# Substitutions in a minibinder against a YgjP-like metallopeptidase

The target was the YgjP-like metallopeptidase domain-containing protein from Pontivivens insulae.

Target sequence: MLTAPLHVREHLLTDFLEERTDWLQQAMERIPQPRGIRDGMVLPVDGQDMRVALTRRRGIRVEGQCLELPQSRPGPAALGWLKTVARDRIITLADHYARRVGRPHTGLTLRDPRSRWGSCSSDGRLMLSWRLILAPPAVCDYVVAHEAAHLIEMNHGQDFWRLTEELCPDWRSHRDWLRTNGSELHQWRFD

Starting binder, the first reference: MKKKKFVGLGKPNIEEMLEMAKNYAELVGKSEEFEKILESEKMHDELHKMMDEAEDFYFELLKRL

Structure prediction before any mutation:
Amino acid sequence: MLTAPLHVREHLLTDFLEERTDWLQQAMERIPQPRGIRDGMVLPVDGQDMRVALTRRRGIRVEGQCLELPQSRPGPAALGWLKTVARDRIITLADHYARRVGRPHTGLTLRDPRSRWGSCSSDGRLMLSWRLILAPPAVCDYVVAHEAAHLIEMNHGQDFWRLTEELCPDWRSHRDWLRTNGSELHQWRFD
Amino acid sequence: MKKKKFVGLGKPNIEEMLEMAKNYAELVGKSEEFEKILESEKMHDELHKMMDEAEDFYFELLKRL
Repeated sequence: MLTAPLHVREHLLTDFLEERTDWLQQAMERIPQPRGIRDGMVLPVDGQDMRVALTRRRGIRVEGQCLELPQSRPGPAALGWLKTVARDRIITLADHYARRVGRPHTGLTLRDPRSRWGSCSSDGRLMLSWRLILAPPAVCDYVVAHEAAHLIEMNHGQDFWRLTEELCPDWRSHRDWLRTNGSELHQWRFD
Repeated sequence: MKKKKFVGLGKPNIEEMLEMAKNYAELVGKSEEFEKILESEKMHDELHKMMDEAEDFYFELLKRL
């Protein structure tokens, strides 16, 4: 939200935006029409098409591929469930790949950034987007492998890509999927 | 000790996001907070939090332009 103090700085904001906006404008232009949680919709979760059923119950119920959500607040309920599924899957992958590269990670945080899928710090902390659980499982797998490779190589040099290819031989197809389809992961709304 | 580094998957690269977060902090009067984050033991988490704030700020600004 922009306030009255920001009007005083409007020229500086415009100059900044004109100089640095390519990636931000691309991100804004790529985002498709938002999709809220609706009864009967299909939500792809960890490679399974989950059918949403809104009910009068307050709780969440998962039975097979049916995701029952409270009709009063289906978005927040779905979000809570998705974060749980994402955390379970991503921590399992992170532990797996950390073991394969020979260095443990020192912590995992899930976030919802607009421009990033993950990161790794030099002391081994990982950040991953929980929205990856909505992508094909192999794409989520690749991103976690990518960040785990940074436990060993803190750059995108030749050794990093050799390690990434050992961990995830089809990494290029998954990177390309993210380039083409990644913005669609942000169209899902859970408010 | 050398500054902690982090890298990641996304666009822009992490160095560009760091500069964007710094510029955001200057624009909204949080420069001291940004500097404290760079020295924090929790720098990785705190910096991503500010990067998320910066992204939301610029995203809303561009919607108005």

All structures and binding outcomes described here were predicted by computer, and none was measured.

## Variant 1: F6D and E26D

F6D with E26D ranked lower than the reference. Binder Phe6, on the strand, had rested against target Ser121, while binder Glu26, in the first helix, only grazed target Arg9. The variant could not be placed reliably on the target, so its contacts were unknown. Trading a ring for a small charged group may have cost packing.

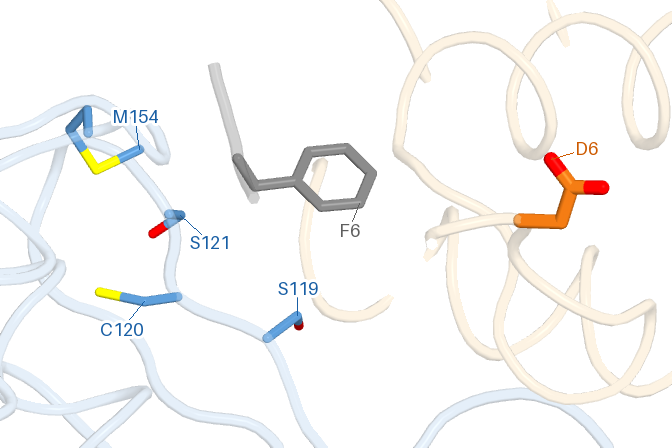
F6D laid onto the reference pose near target Ser119, Ser121 and Met154, with the old side chain gray, the new one orange and target residues blue. The close-ups each come from a single predicted structure, whose polar contacts are dashed; a bond that most other predictions lack is treated as absent in the text.

## Variant 2: Y58W and L61H

The predicted effect of Y58W and L61H was negative. In the binder's third helix, Tyr58 had touched target Leu17 and Leu24, and Leu61 had met target Leu13. No dependable binding mode emerged. A bulkier indole or a more polar histidine could have fitted this leucine-rich surface poorly.

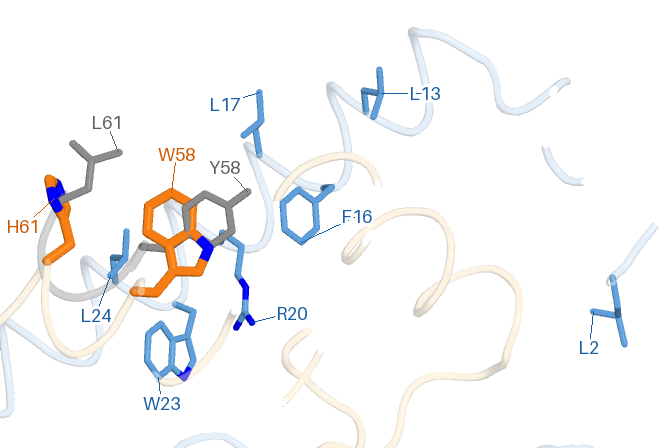
Y58W and L61H with target Leu13, Phe16, Leu17 and Leu24.

## Variant 3: L61Y and L62Y

With L61Y and L62Y, the design ranked lower. These neighboring binder leucines had covered target Leu13 (from position 61) and target Leu24 and Met28 (from position 62). Tyrosines add bulk and hydroxyl groups that are costly to bury, a possible explanation that the uncertain structure could not confirm.

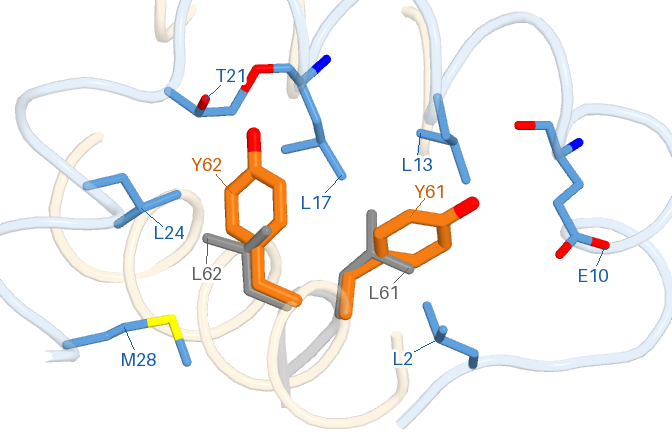
L61Y and L62Y overlaid on the reference pose, with target Leu13, Leu17, Leu24 and Met28.

## Variant 4: K5F and H44Q

K5F and H44Q had a negative predicted effect. Binder Lys5, in a loop, had hydrogen-bonded through its backbone to target Ser122 and touched Met154. Binder His44, in the third helix, had hydrogen-bonded to target Ser119 while nestling among Ser121, Arg125, Leu126 and Met127. Glutamine can hydrogen-bond but lacks the flat ring, which perhaps mattered, although the variant's position was unresolved.

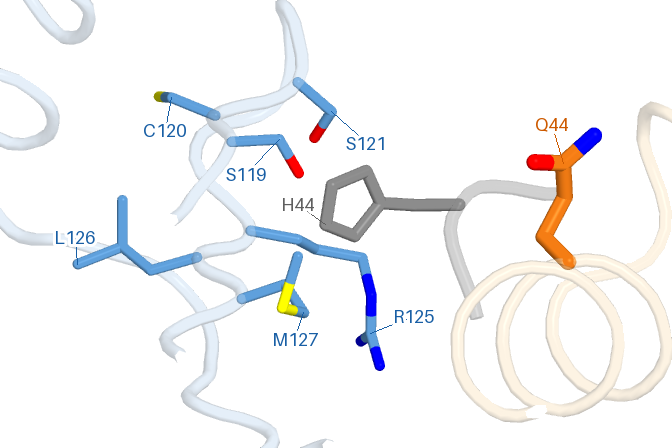
H44Q superimposed on the reference pose, with target Ser119, Ser121, Arg125 and Met127.

## Variant 5: Y58S and L62A

The pair Y58S and L62A ranked below the reference. Binder Tyr58 and Leu62 had together covered target Leu17, Leu24 and Met28. Both replacements were much smaller and probably left this hydrophobic surface exposed, but there was no trustworthy complex to inspect.

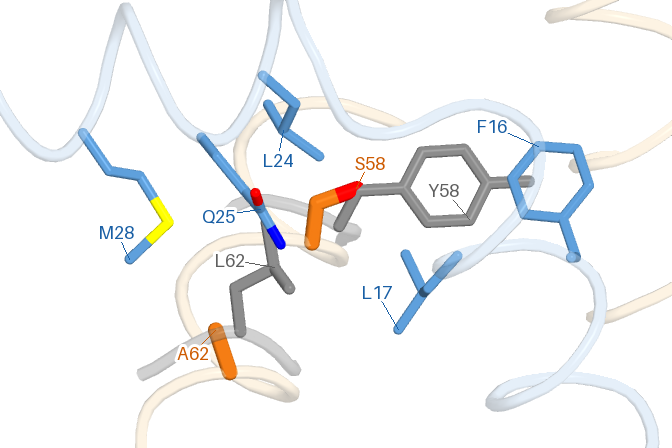
Y58S and L62A on the reference pose, with target Leu17, Leu24 and Met28.

## Variant 6: L27N and L62F

Introducing L27N and L62F lowered the ranking. Binder Leu27, in the first helix, had leaned on target Leu13 and made a backbone hydrogen bond to Arg9. The new arrangement was uncertain. Asparagine may have been too polar there, or phenylalanine at binder position 62 too large beside target Leu24 and Met28.

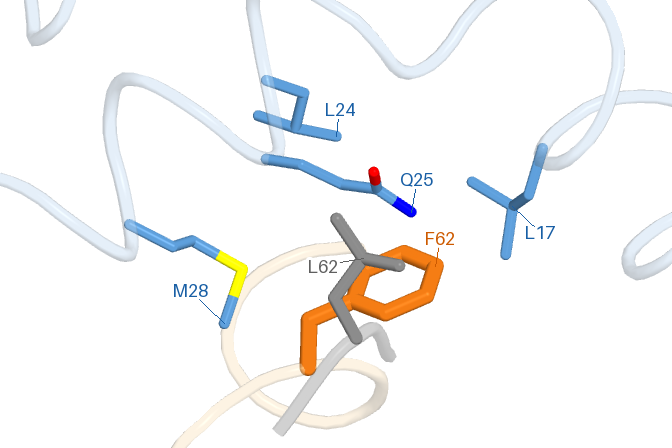
L62F laid onto the reference pose beside target Leu24, Gln25 and Met28.

## Variant 7: H44R and L61M

For H44R and L61M, the predicted effect was negative. Arginine put a long, positive side chain where binder His44 had fitted beside target Arg125, so crowding or repulsion was plausible. Methionine kept binder position 61 hydrophobic, but without a reliable placement its fit against target Leu13 could not be judged.

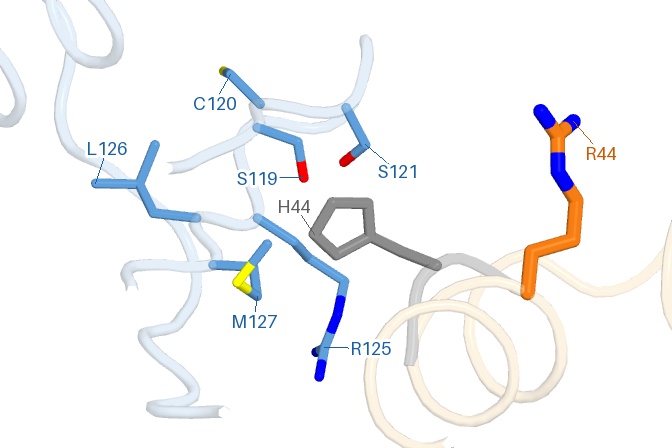
H44R overlaid on the reference pose among target Ser119, Ser121, Arg125 and Met127.

## Variant 8: N23E and F57Q

N23E combined with F57Q ranked lower. Binder Asn23, in the first helix, had lain against target Phe16, and binder Phe57, in the third, against target Leu13. The modelled complex was doubtful, though added charge and polarity would be expected to suit these nonpolar partners badly.

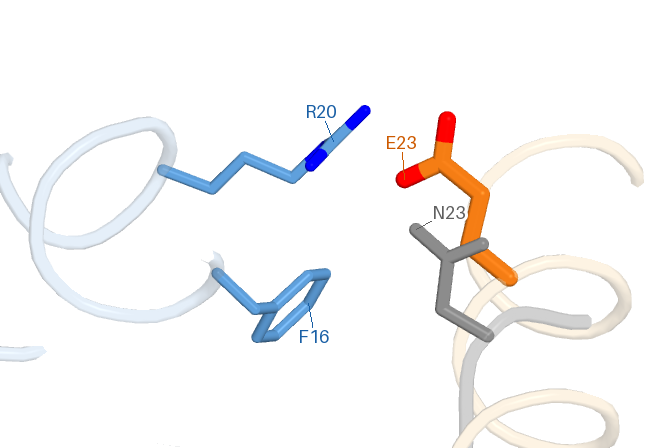
N23E on the reference pose, with target Phe16 and Arg20.

## Variant 9: F6L and K63E

The variant carrying F6L and K63E fell below the reference. It lacked the ring of binder Phe6 that had met target Ser121, and it reversed the charge of binder Lys63, which had only brushed target Met28. It found no convincing position, and these modest contacts did not explain the result.

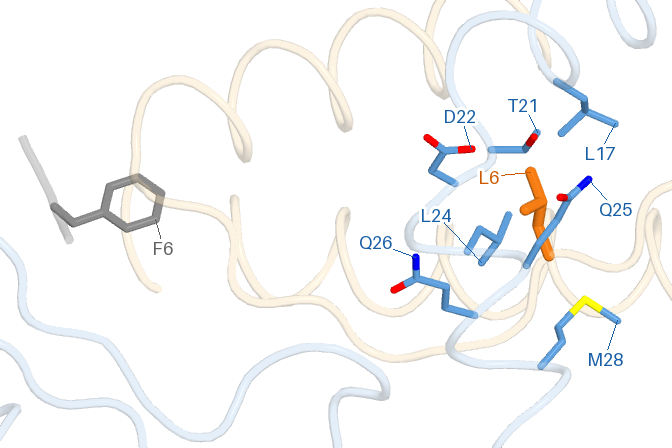
F6L superimposed on the reference pose, with target Leu17, Thr21, Leu24 and Met28.

## Variant 10: M20Y and E55I

M20Y and E55I together gave a negative predicted effect. Binder Met20, in the first helix, had touched target Trp23. Binder Glu55, in the third, had hydrogen-bonded to target Arg114 and Ser115 and formed a salt bridge with Arg116. An isoleucine side chain cannot make those bonds, a likely cost, although the geometry was uncertain and tyrosine may also have contributed.

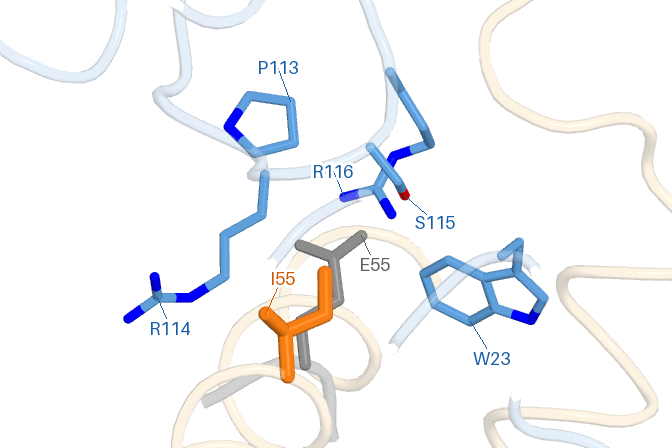
E55I laid onto the reference pose near target Arg114, Ser115 and Arg116.

## Variant 11: L27I and D56F

The ranking dropped with L27I and D56F. Phenylalanine removed the charge that had let binder Asp56, in the third helix, pair with target Arg114. Isoleucine reshaped binder position 27, which had faced target Leu13. The lost salt bridge was a plausible cause, but the new contacts could not be assigned with confidence.

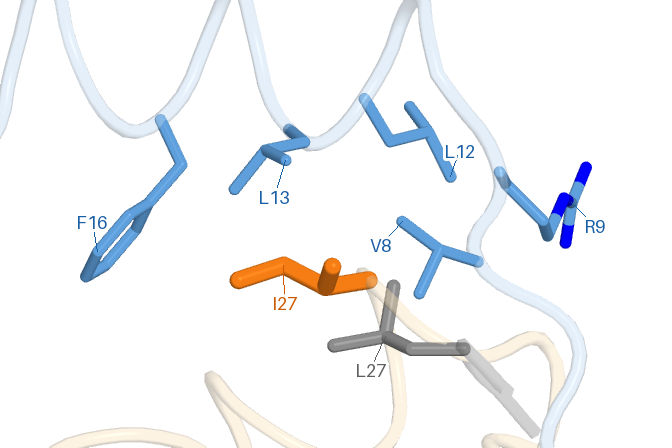
L27I with target Arg9, Leu12, Leu13 and Phe16.

## Variant 12: K11P and P12F

K11P with P12F ranked far higher and became the reference. In the loop after the binder's strand, Lys11 had made a backbone hydrogen bond with target Ser115, and Pro12 had touched target Trp23. The new Pro11 gave up that bond and lay against target Ser115 and Trp117, while binder Phe12 reached target Trp23, Ala27, Arg114 and Ser115.

Elsewhere, binder Leu9 lost contact with target Trp117, and binder His44 switched its hydrogen bond from target Ser119 to Asp123. Broader packing around the tryptophans, perhaps with a loop stiffened at a different point, could explain the gain. Neither substitution was tested alone.

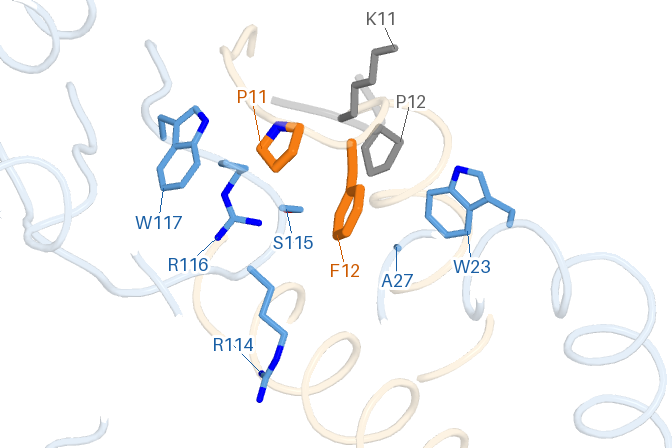
K11P and P12F with target Trp23, Ala27, Arg114, Ser115 and Trp117.

## Variant 13: V7I and L62I

The predicted effect of V7I and L62I was roughly neutral, and neither was kept. On the binder's strand, Ile7 retained valine's backbone bond with target Cys120 and its contacts with His150 and Met154, adding Asn155 and His156. Binder Ile62 still touched target Met28 but lost Leu24. A gain and a loss may have cancelled, or both may have mattered little.

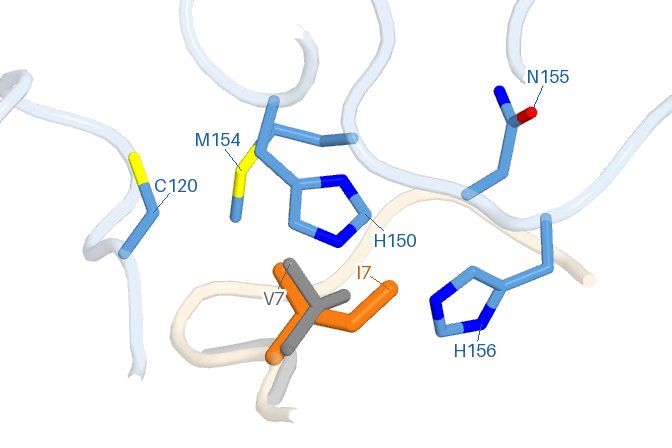
V7I with target Cys120, His150, Met154, Asn155 and His156.

## Variant 14: F6M and D45E

F6M and D45E ranked lower than the reference. Binder Met6 touched target Ser119, as Phe6 did in the reference. In the third helix, binder Asp45 had held a hydrogen bond to target Thr109 and a salt bridge with Arg125, whereas Glu45 merely skimmed target Arg111. Glutamate's extra methylene probably carried the same charge out of position, though contacts of binder His44 also shifted.

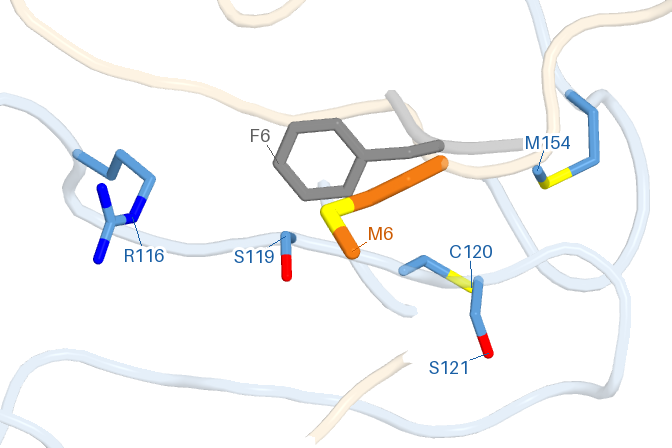
F6M with target Ser119, Cys120, Ser121 and Met154.

## Variant 15: F12P and L61R

F12P and L61R had a strongly negative predicted effect. Proline removed the binder ring that had spanned target Trp23, Ala27, Arg114 and Ser115. Arginine put a charge where binder Leu61 had met target Leu13 and Leu17. Either could have disrupted hydrophobic packing, and the binder no longer had a well-defined position.

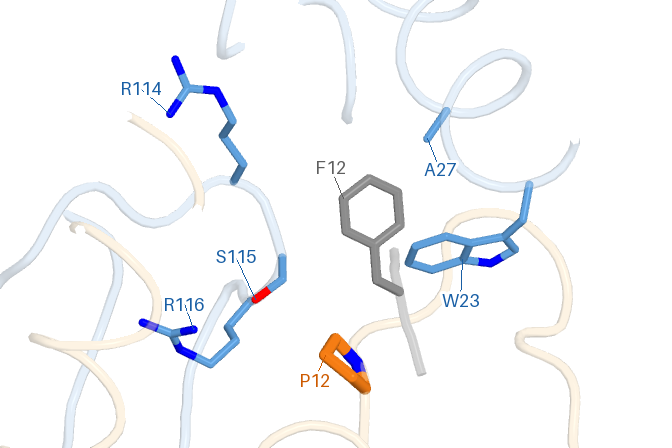
F12P overlaid on the reference pose, with target Trp23, Ala27, Arg114 and Ser115.

## Variant 16: P11N and E16I

With P11N and E16I, the design ranked lower. Binder Asn11 still touched target Trp117 and hydrogen-bonded to it, and a backbone bond replaced proline's packing against target Ser115. In the first helix, binder Ile16 exchanged glutamate's hydrogen bond to target Trp23 for nonpolar contact. Binder Phe12 also lost target Arg114. The new bonds may not have made up for losing proline's rigidity or the glutamate's bond.

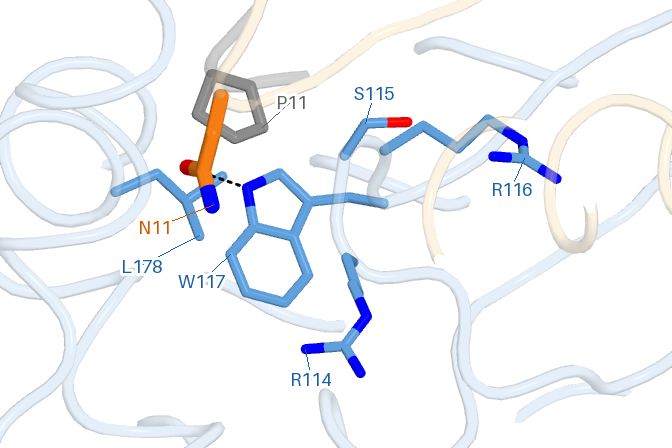
P11N with target Arg114, Ser115 and Trp117.

## Variant 17: M17Y and L62K

The predicted effect was negative for M17Y and L62K. Binder Met17, in the first helix, had touched target Trp23 and Ser115; tyrosine instead bonded to the Ser115 backbone and leaned on target Arg116. Binder Lys62 kept target Met28 and gained a salt bridge with Glu18, but lost Leu24. The binder's loop also lost its Pro11 contact with target Trp117 and its Phe12 contact with target Ala27. The new polar interactions apparently did not repay the disturbed packing.

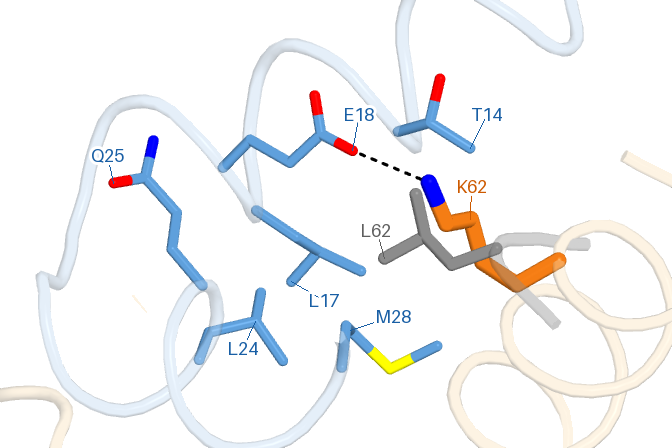
L62K with target Glu18, Leu24 and Met28.

## Variant 18: L9F and F12I

L9F with F12I ranked higher, and both were kept. On the binder's strand, Phe9 preserved leucine's backbone bonds with target Trp117 and Gly118 and its contacts with Tyr142, Val143 and His146. It added packing against target Trp117 and Leu178 and lost a backbone bond to Glu147.

Binder Ile12 gave up target Ala27 and Arg114, but stayed against Trp23 and Ser115 and gained a backbone bond with the latter. Binder Val7 and His44 also gained hydrogen bonds to target Ser119. The aromatic ring may have filled its pocket better while the loop settled beside it, but the two contributions could not be separated.

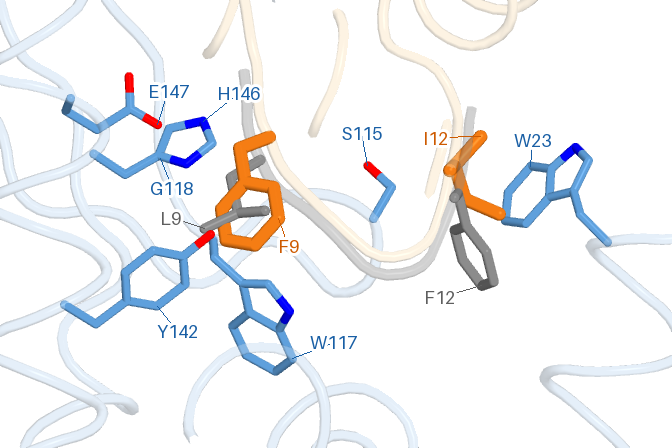
L9F and F12I with target Trp23, Ser115, Trp117, Tyr142 and His146.

## The final design

Variant 18 was the best overall. It carried L9F, K11P and P12I relative to the starting binder, ranked far higher than it, and had a confidently predicted interface.

Final sequence: MKKKKFVGFGPINIEEMLEMAKNYAELVGKSEEFEKILESEKMHDELHKMMDEAEDFYFELLKRL

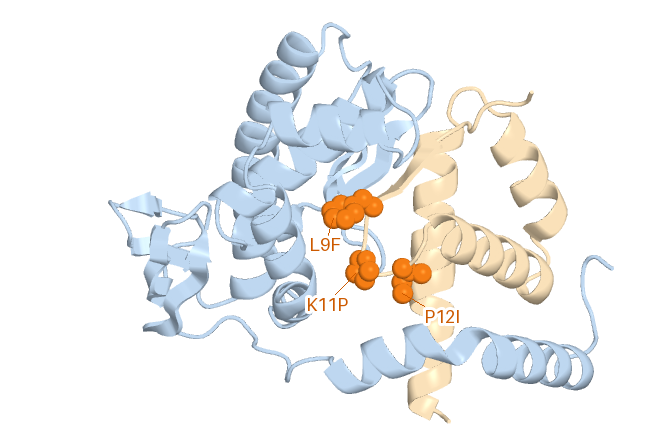
The whole final complex, with the target pale blue, the binder pale orange and the side chains that differ from the start as orange spheres.

## What the predictions favored

The predictions favored a binder strand paired through its backbone with target Trp117, Gly118 and Cys120, followed by a hydrophobic loop. Both gains came from this region, each as a pair of substitutions. The preferred combination was an aromatic residue at binder position 9 beside target Tyr142 and His146, proline at 11 against target Trp117, and a sizeable nonpolar residue at 12 against target Trp23.

Along the binder's third helix, the favored designs kept a polar set: His44 and His48 near target Ser119, the short Asp45 at target Thr109 and Arg125, and acidic Asp52, Glu55 and Asp56 facing target Arg111, Arg114 and Arg116. Binder Met20, Leu27, Tyr58, Phe59, Leu61 and Leu62 supplied hydrophobic cover for the target surface formed by Leu13, Phe16, Leu17, Leu24 and Met28.

Because substitutions always came in pairs, the warnings are tentative. The predictions disfavored replacing binder Phe6 or His44, lengthening Asp45, removing the acids at 55 or 56, and putting charged, much smaller or bulkier residues at 58, 61 and 62. Isoleucines at 7 and 62 were tolerated together, but variants that gained polar bonds while losing existing packing were not favored unless, as in the final design, they also extended their packing in the pocket around position 9.